The target is a DUF2285 domain-containing protein from Sphingomonadaceae, possibly just one domain of it: MPCTVFEVRRLAPEASVATRYDQQHFVTYARLLSAERAGADWREAASSILLCDVDRDPDGSRQCWESHLARAHWVVGA

The starting binder is a nanobody: QVQLQESGGGLVQAGGSLRLSCAASGQTRSVRFMGWFRQAPGKEREFVALINLGRGFSYYADSVQGRFTISRDNAETTVYLQMNSLKPEDTAVYYCAADDDFIDLIGLNPPYWGQGTQVTVSS

Numbering runs sequentially along each chain, with no antibody scheme. The site is mostly helical, spanning target D22 to R37 and W74 to V76, with A18, G77 and A78 in loops. At the start, binder L50, F57, Y59, F102 and I106 gather around target F26, and binder D101 pairs with target R37.

All structures and outcomes here are model predictions, so experiments might disagree. Each trial changes the template, the best binder so far.

## Trial 1

G54→R likely leaves complex formation unaffected. Neither glycine nor arginine holds a steady target contact from this CDR2 position, and the starting design remains the template.

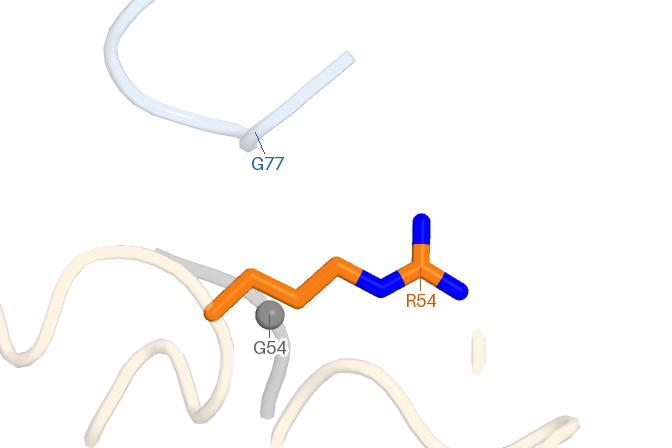
G54→R near target G77, with the old side chain gray, the new one orange and the target blue. Here and below, any dashes link polar atoms that lie close in one sampled model; the text goes by what most predictions agree on, which may be fewer bonds.

## Trial 2

With N52→I/G54→R/I103→L in place, predicted binding rises sharply. Binder I52 gives up asparagine's hydrogen bond to the target V76 backbone and nestles against target F26, V75 and V76, a nonpolar patch that plausibly suits it better. L103 keeps target L33 and S34 and also reaches R37. Binder R54 and R32 now hydrogen-bond to the target G77 backbone, and R55 gains target V75. No single change can take the credit, but all three enter the template.

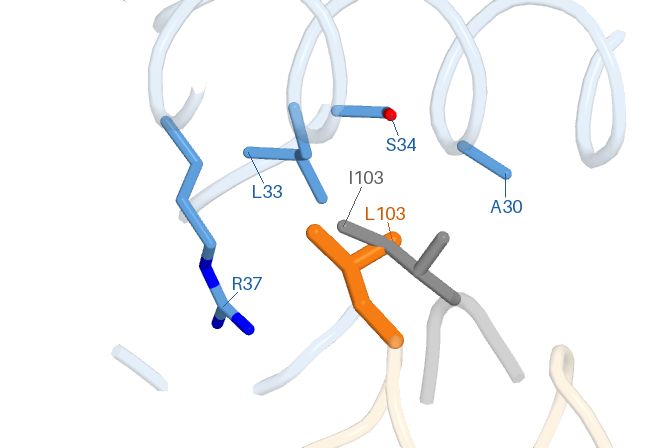
I103→L beside target A30, L33, S34 and R37.

## Trial 3

Should R29→S be made, recognition of the target is expected to continue unaltered. This CDR1 position has no steady target contact with either side chain, and the template keeps arginine.

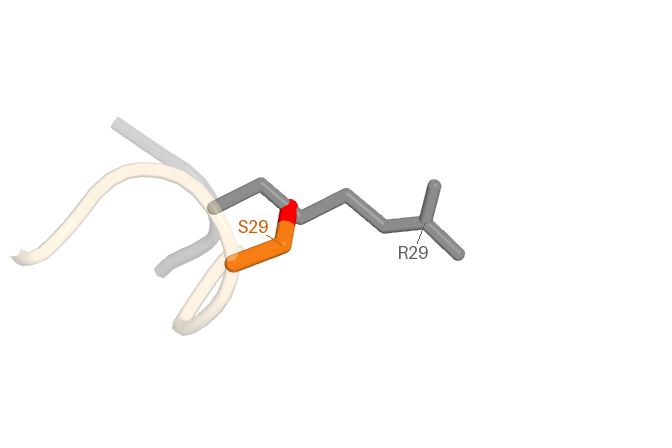
R29→S, with no target residue close enough to draw.

## Trial 4

I'd call R54→F/D101→F a predicted loser for binding. The rings rest against target G77 and R37, but cannot supply the hydrogen bond and salt bridge they replace, which may explain the drop. Binder F57 also trades target D22 and Q23 for W74, and L103 loses target L33. Both changes are dropped.

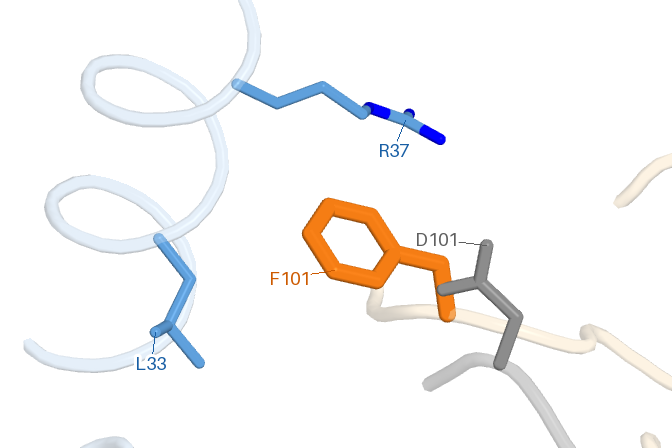
D101→F beside target L33 and R37.

## Trial 5

Next is R32→Q/F57→R, and predicted affinity worsens greatly. In the template, binder R32 bonds to the target G77 backbone, while F57 lies across target A18, D22, Q23, F26 and V75. Charged arginine may be a poor substitute for that ring, but the variant cannot be placed reliably, so its contacts are unknown. The template stands.

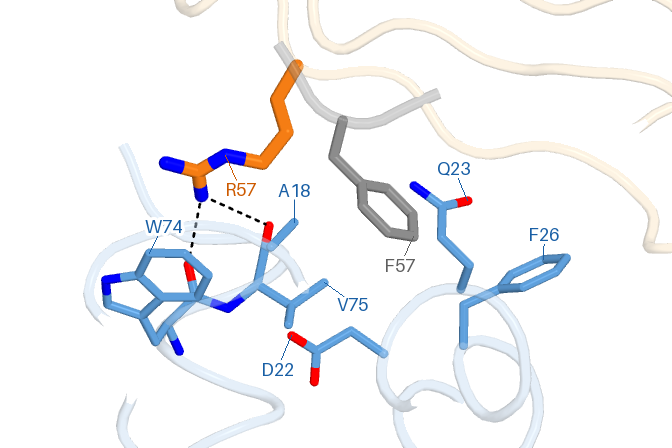
F57→R among target A18, D22, Q23, F26, W74 and V75.

## Trial 6

L103→S likely disfavors complex formation. Leucine covers target L33, S34 and R37, whereas serine only grazes A30, S34 and R37. Binder F102 loses target L33 and R32 loses its bond to target G77, although binder D62 picks up target P2. This lone change suggests that position 103 needs nonpolar bulk, and leucine stays.

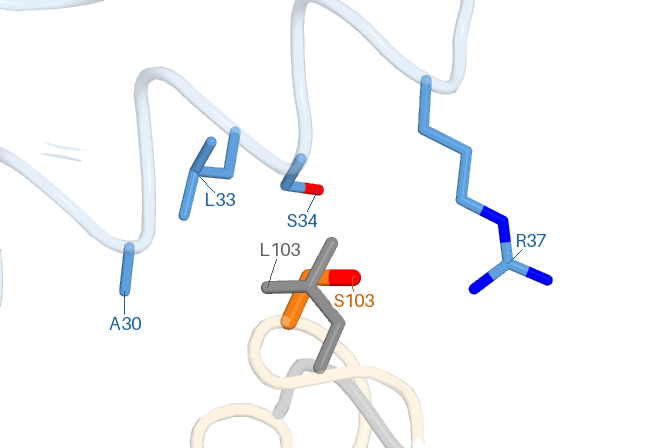
L103→S beside target A30, L33, S34 and R37.

## Trial 7

With R55→K/F102→S in place, modelled binding falls. Lysine preserves the packing and backbone hydrogen bond at target W74 but misses V75. Serine retains only target V76, abandoning the F26, A30 and L33 that phenylalanine covers, and binder I52 loses target F26 too. Lost nonpolar packing is a plausible cause, and neither change is kept.

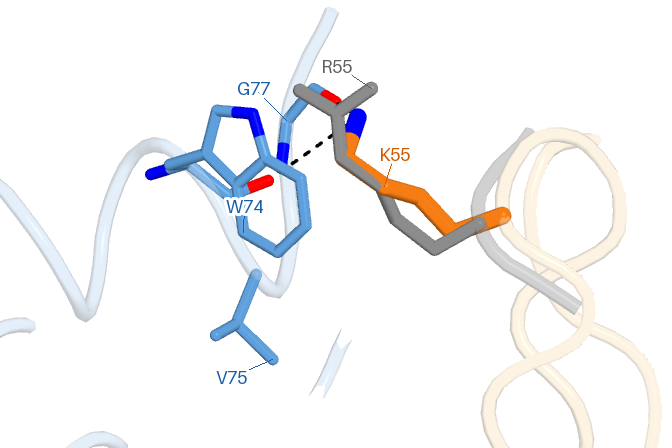
R55→K beside target W74, V75 and G77.

## Trial 8

Should I52→T/F57→Y be made, recognition is predicted to deteriorate. Threonine merely brushes target V75, where isoleucine fits against F26, V75 and V76. Tyrosine keeps target A18 and gains W74 but leaves D22, Q23, F26 and V75. Both changes add a hydroxyl near a greasy patch, which may be unwelcome. New contacts by binder L103 and I106 evidently fail to compensate, so the template stands.

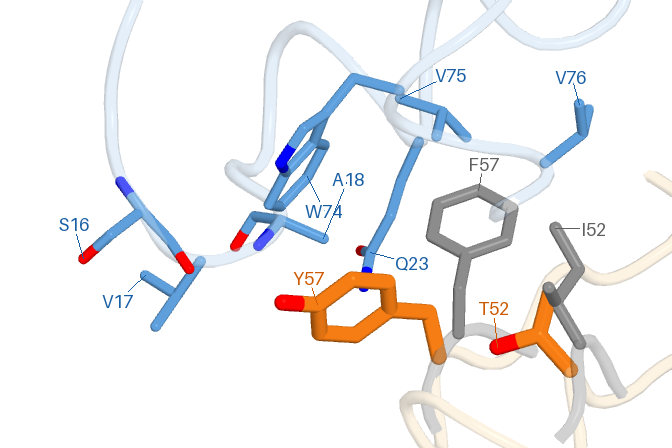
I52→T/F57→Y near target A18, Q23, W74, V75 and V76.

## Trial 9

I'd call Y59→M a loser for predicted binding. Methionine still meets target F26, but binder I52 loses that residue and R55 loses target V75. The rigid ring may help seat CDR2 in a way a flexible chain cannot. Tyrosine stays.

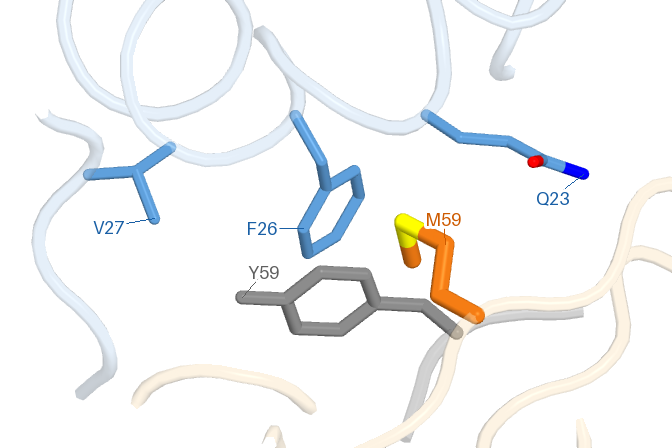
Y59→M beside target Q23, F26 and V27.

## Trial 10

Next is F33→Y/L105→F, and predicted affinity improves. Binder Y33 still leans on target V76 and adds a hydrogen bond to its backbone, presumably through the new hydroxyl. Position 105 has no steady target contact before or after. The bond is an attractive explanation, though the changes are not tested separately. Both join the template.

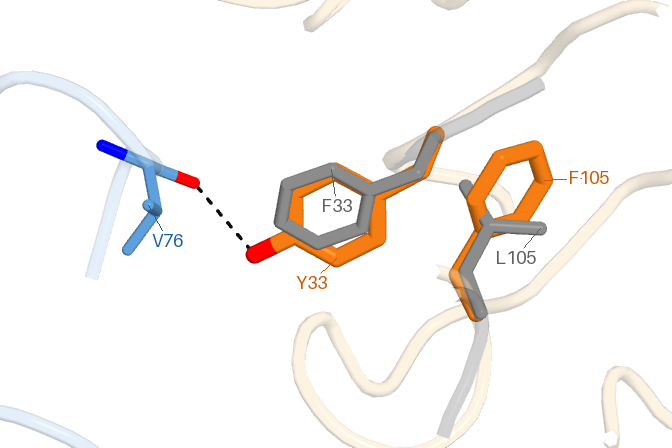
F33→Y/L105→F, shown with target V76.

## Trial 11

I52→W/D101→E likely disfavors complex formation strongly. No trustworthy arrangement emerges to compare with isoleucine's fit against target F26, V75 and V76, or aspartate's salt bridge to target R37. Tryptophan may be too large, or glutamate's extra length may misplace its charge. Neither is kept.

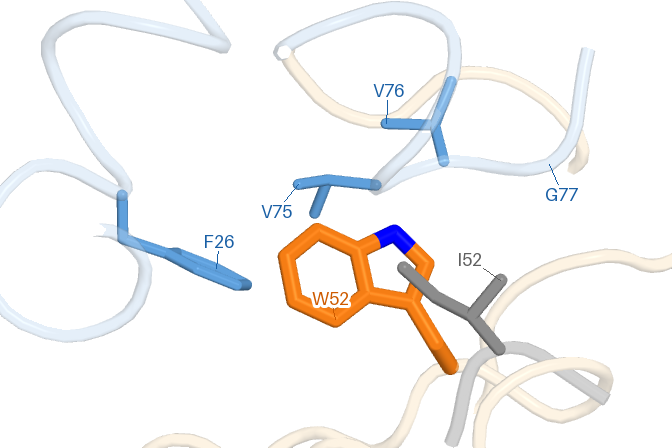
I52→W beside target F26, V75, V76 and G77.

## Trial 12

With S58→N in place, predicted binding stays level. Binder position 58 hydrogen-bonds to target Q23 through its own backbone, which asparagine does equally well. The template keeps serine.

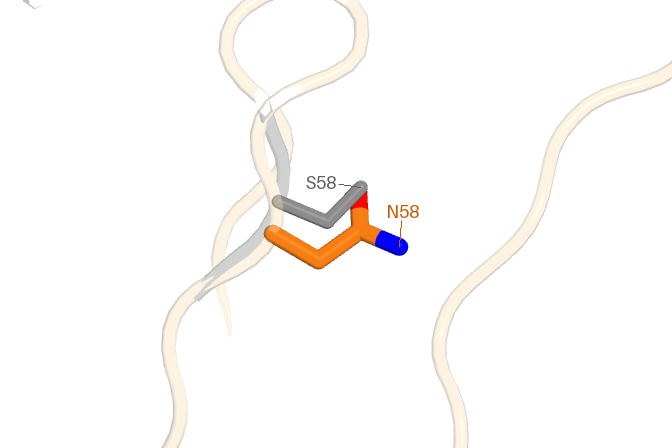
S58→N, with no target residue near enough to draw.

## Trial 13

Should S58→T be made, recognition is expected to remain about the same. The backbone bond to target Q23 survives again, suggesting that the choice among these small polar side chains matters little. Serine stays.

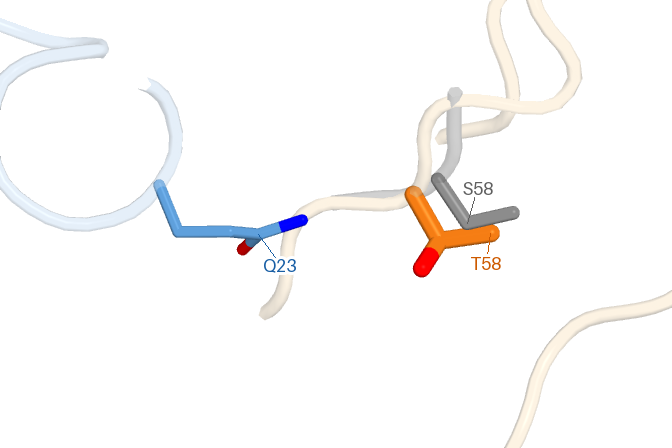
S58→T beside target Q23.

## Trial 14

I'd call D104→R a predicted winner for binding. Aspartate only skims target R37, and arginine has no steady target contact. Reversing the charge beside the binder's acidic CDR3 residues might alter the loop's behavior, but the contacts do not explain the gain. R104 enters the template.

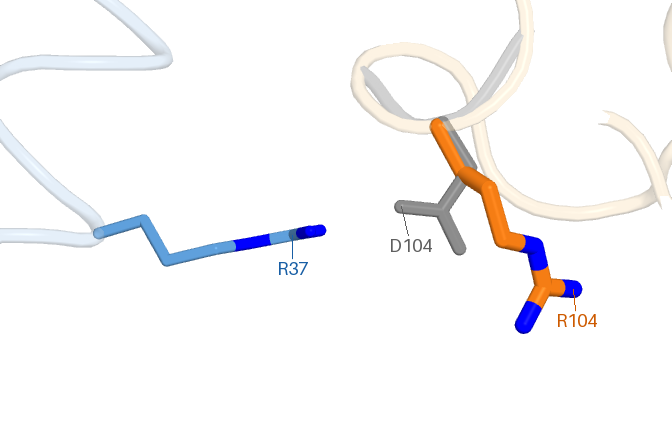
D104→R near target R37.

## Trial 15

Next is L108→G, and computed affinity improves. Neither residue makes steady contact with the target, so the interface offers no explanation. Glycine might let CDR3 bend more comfortably. The change is carried forward.

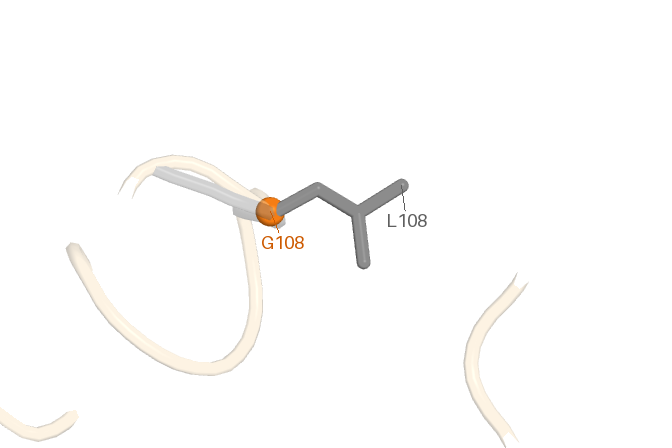
L108→G, with no target residue within drawing range.

## Trial 16

L50→Y/R55→W/I106→E likely disfavors complex formation. The binder shifts on the target: Y50 leaves target F26 for M1, and E106 also meets M1, where isoleucine had grazed A30. W55 lies against target A18, W74 and V75, its backbone hydrogen bond moving from W74 to V75. Binder Y33 swaps target V76 for F26, and R32 loses target G77. The added bulk may force this less favorable seating. The template stands.

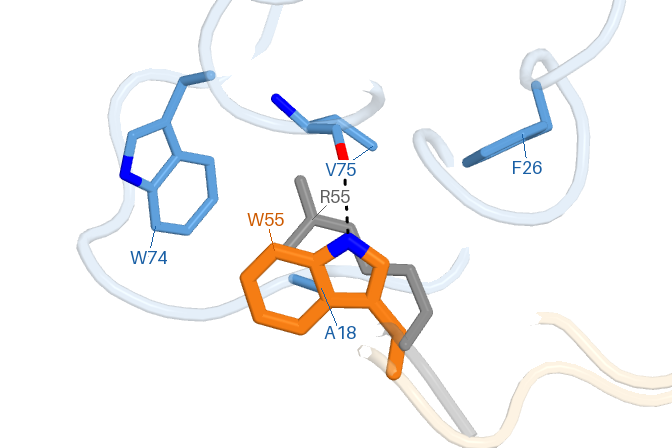
R55→W near target A18, F26, W74 and V75, with the old binder laid onto the new pose.

## Trial 17

With R54→S/F57→V in place, predicted binding falls steeply. Arginine by now only brushes target G77, as does serine. Valine retains just target A18, leaving the D22, Q23, F26 and V75 that phenylalanine spans. The missing ring is the likelier cause, though it is not isolated. Both changes are dropped.

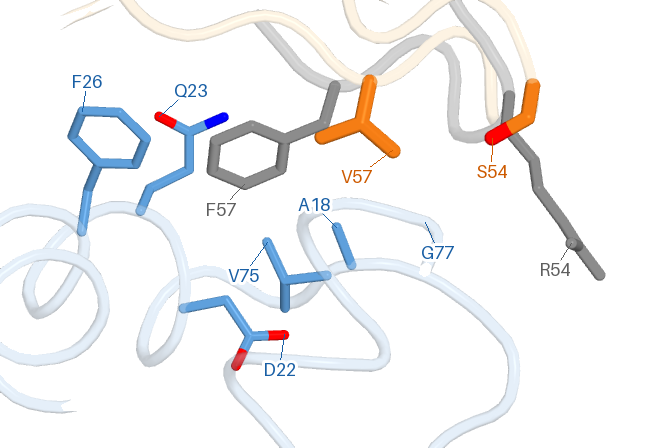
R54→S/F57→V near target A18, D22, Q23, F26, V75 and G77.

## What the target wants

The best design is the template from trial 15, carrying F33→Y/N52→I/G54→R/I103→L/D104→R/L105→F/L108→G. It is predicted to bind far better than the start, with a confidently modelled interface.

Its sequence is: QVQLQESGGGLVQAGGSLRLSCAASGQTRSVRYMGWFRQAPGKEREFVALIILRRGFSYYADSVQGRFTISRDNAETTVYLQMNSLKPEDTAVYYCAADDDFLRFIGGNPPYWGQGTQVTVSS

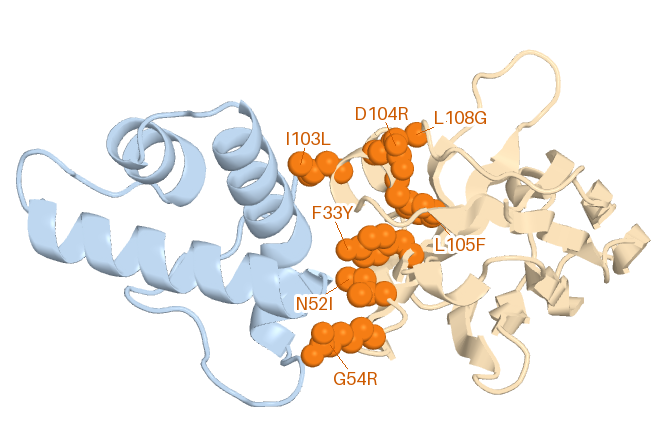
The final complex, with the target pale blue, the binder pale orange and side chains that differ from the start as orange spheres.

The predictions favor a close nonpolar fit around target F26, V75 and V76, supplied by binder L50, a medium-sized aliphatic at 52, and aromatic rings at 57, 59 and 102. Leucine at binder 103 extends that cover to target L33, S34 and R37.

Around this core they favor polar partners: binder R55, Y33 and R32 for the target backbone at W74, V76 and G77 respectively, and binder D101 for target R37. Binder 29 and 58 tolerate the polar swaps tried, while R104 and G108 help for reasons the contacts leave open.

The predictions argue against serine at 103 and methionine at 59. With less certainty, because the changes come in groups, they also discourage replacing F57 or F102, making 52 polar or very large, disturbing D101, and crowding 50 and 55 with large rings.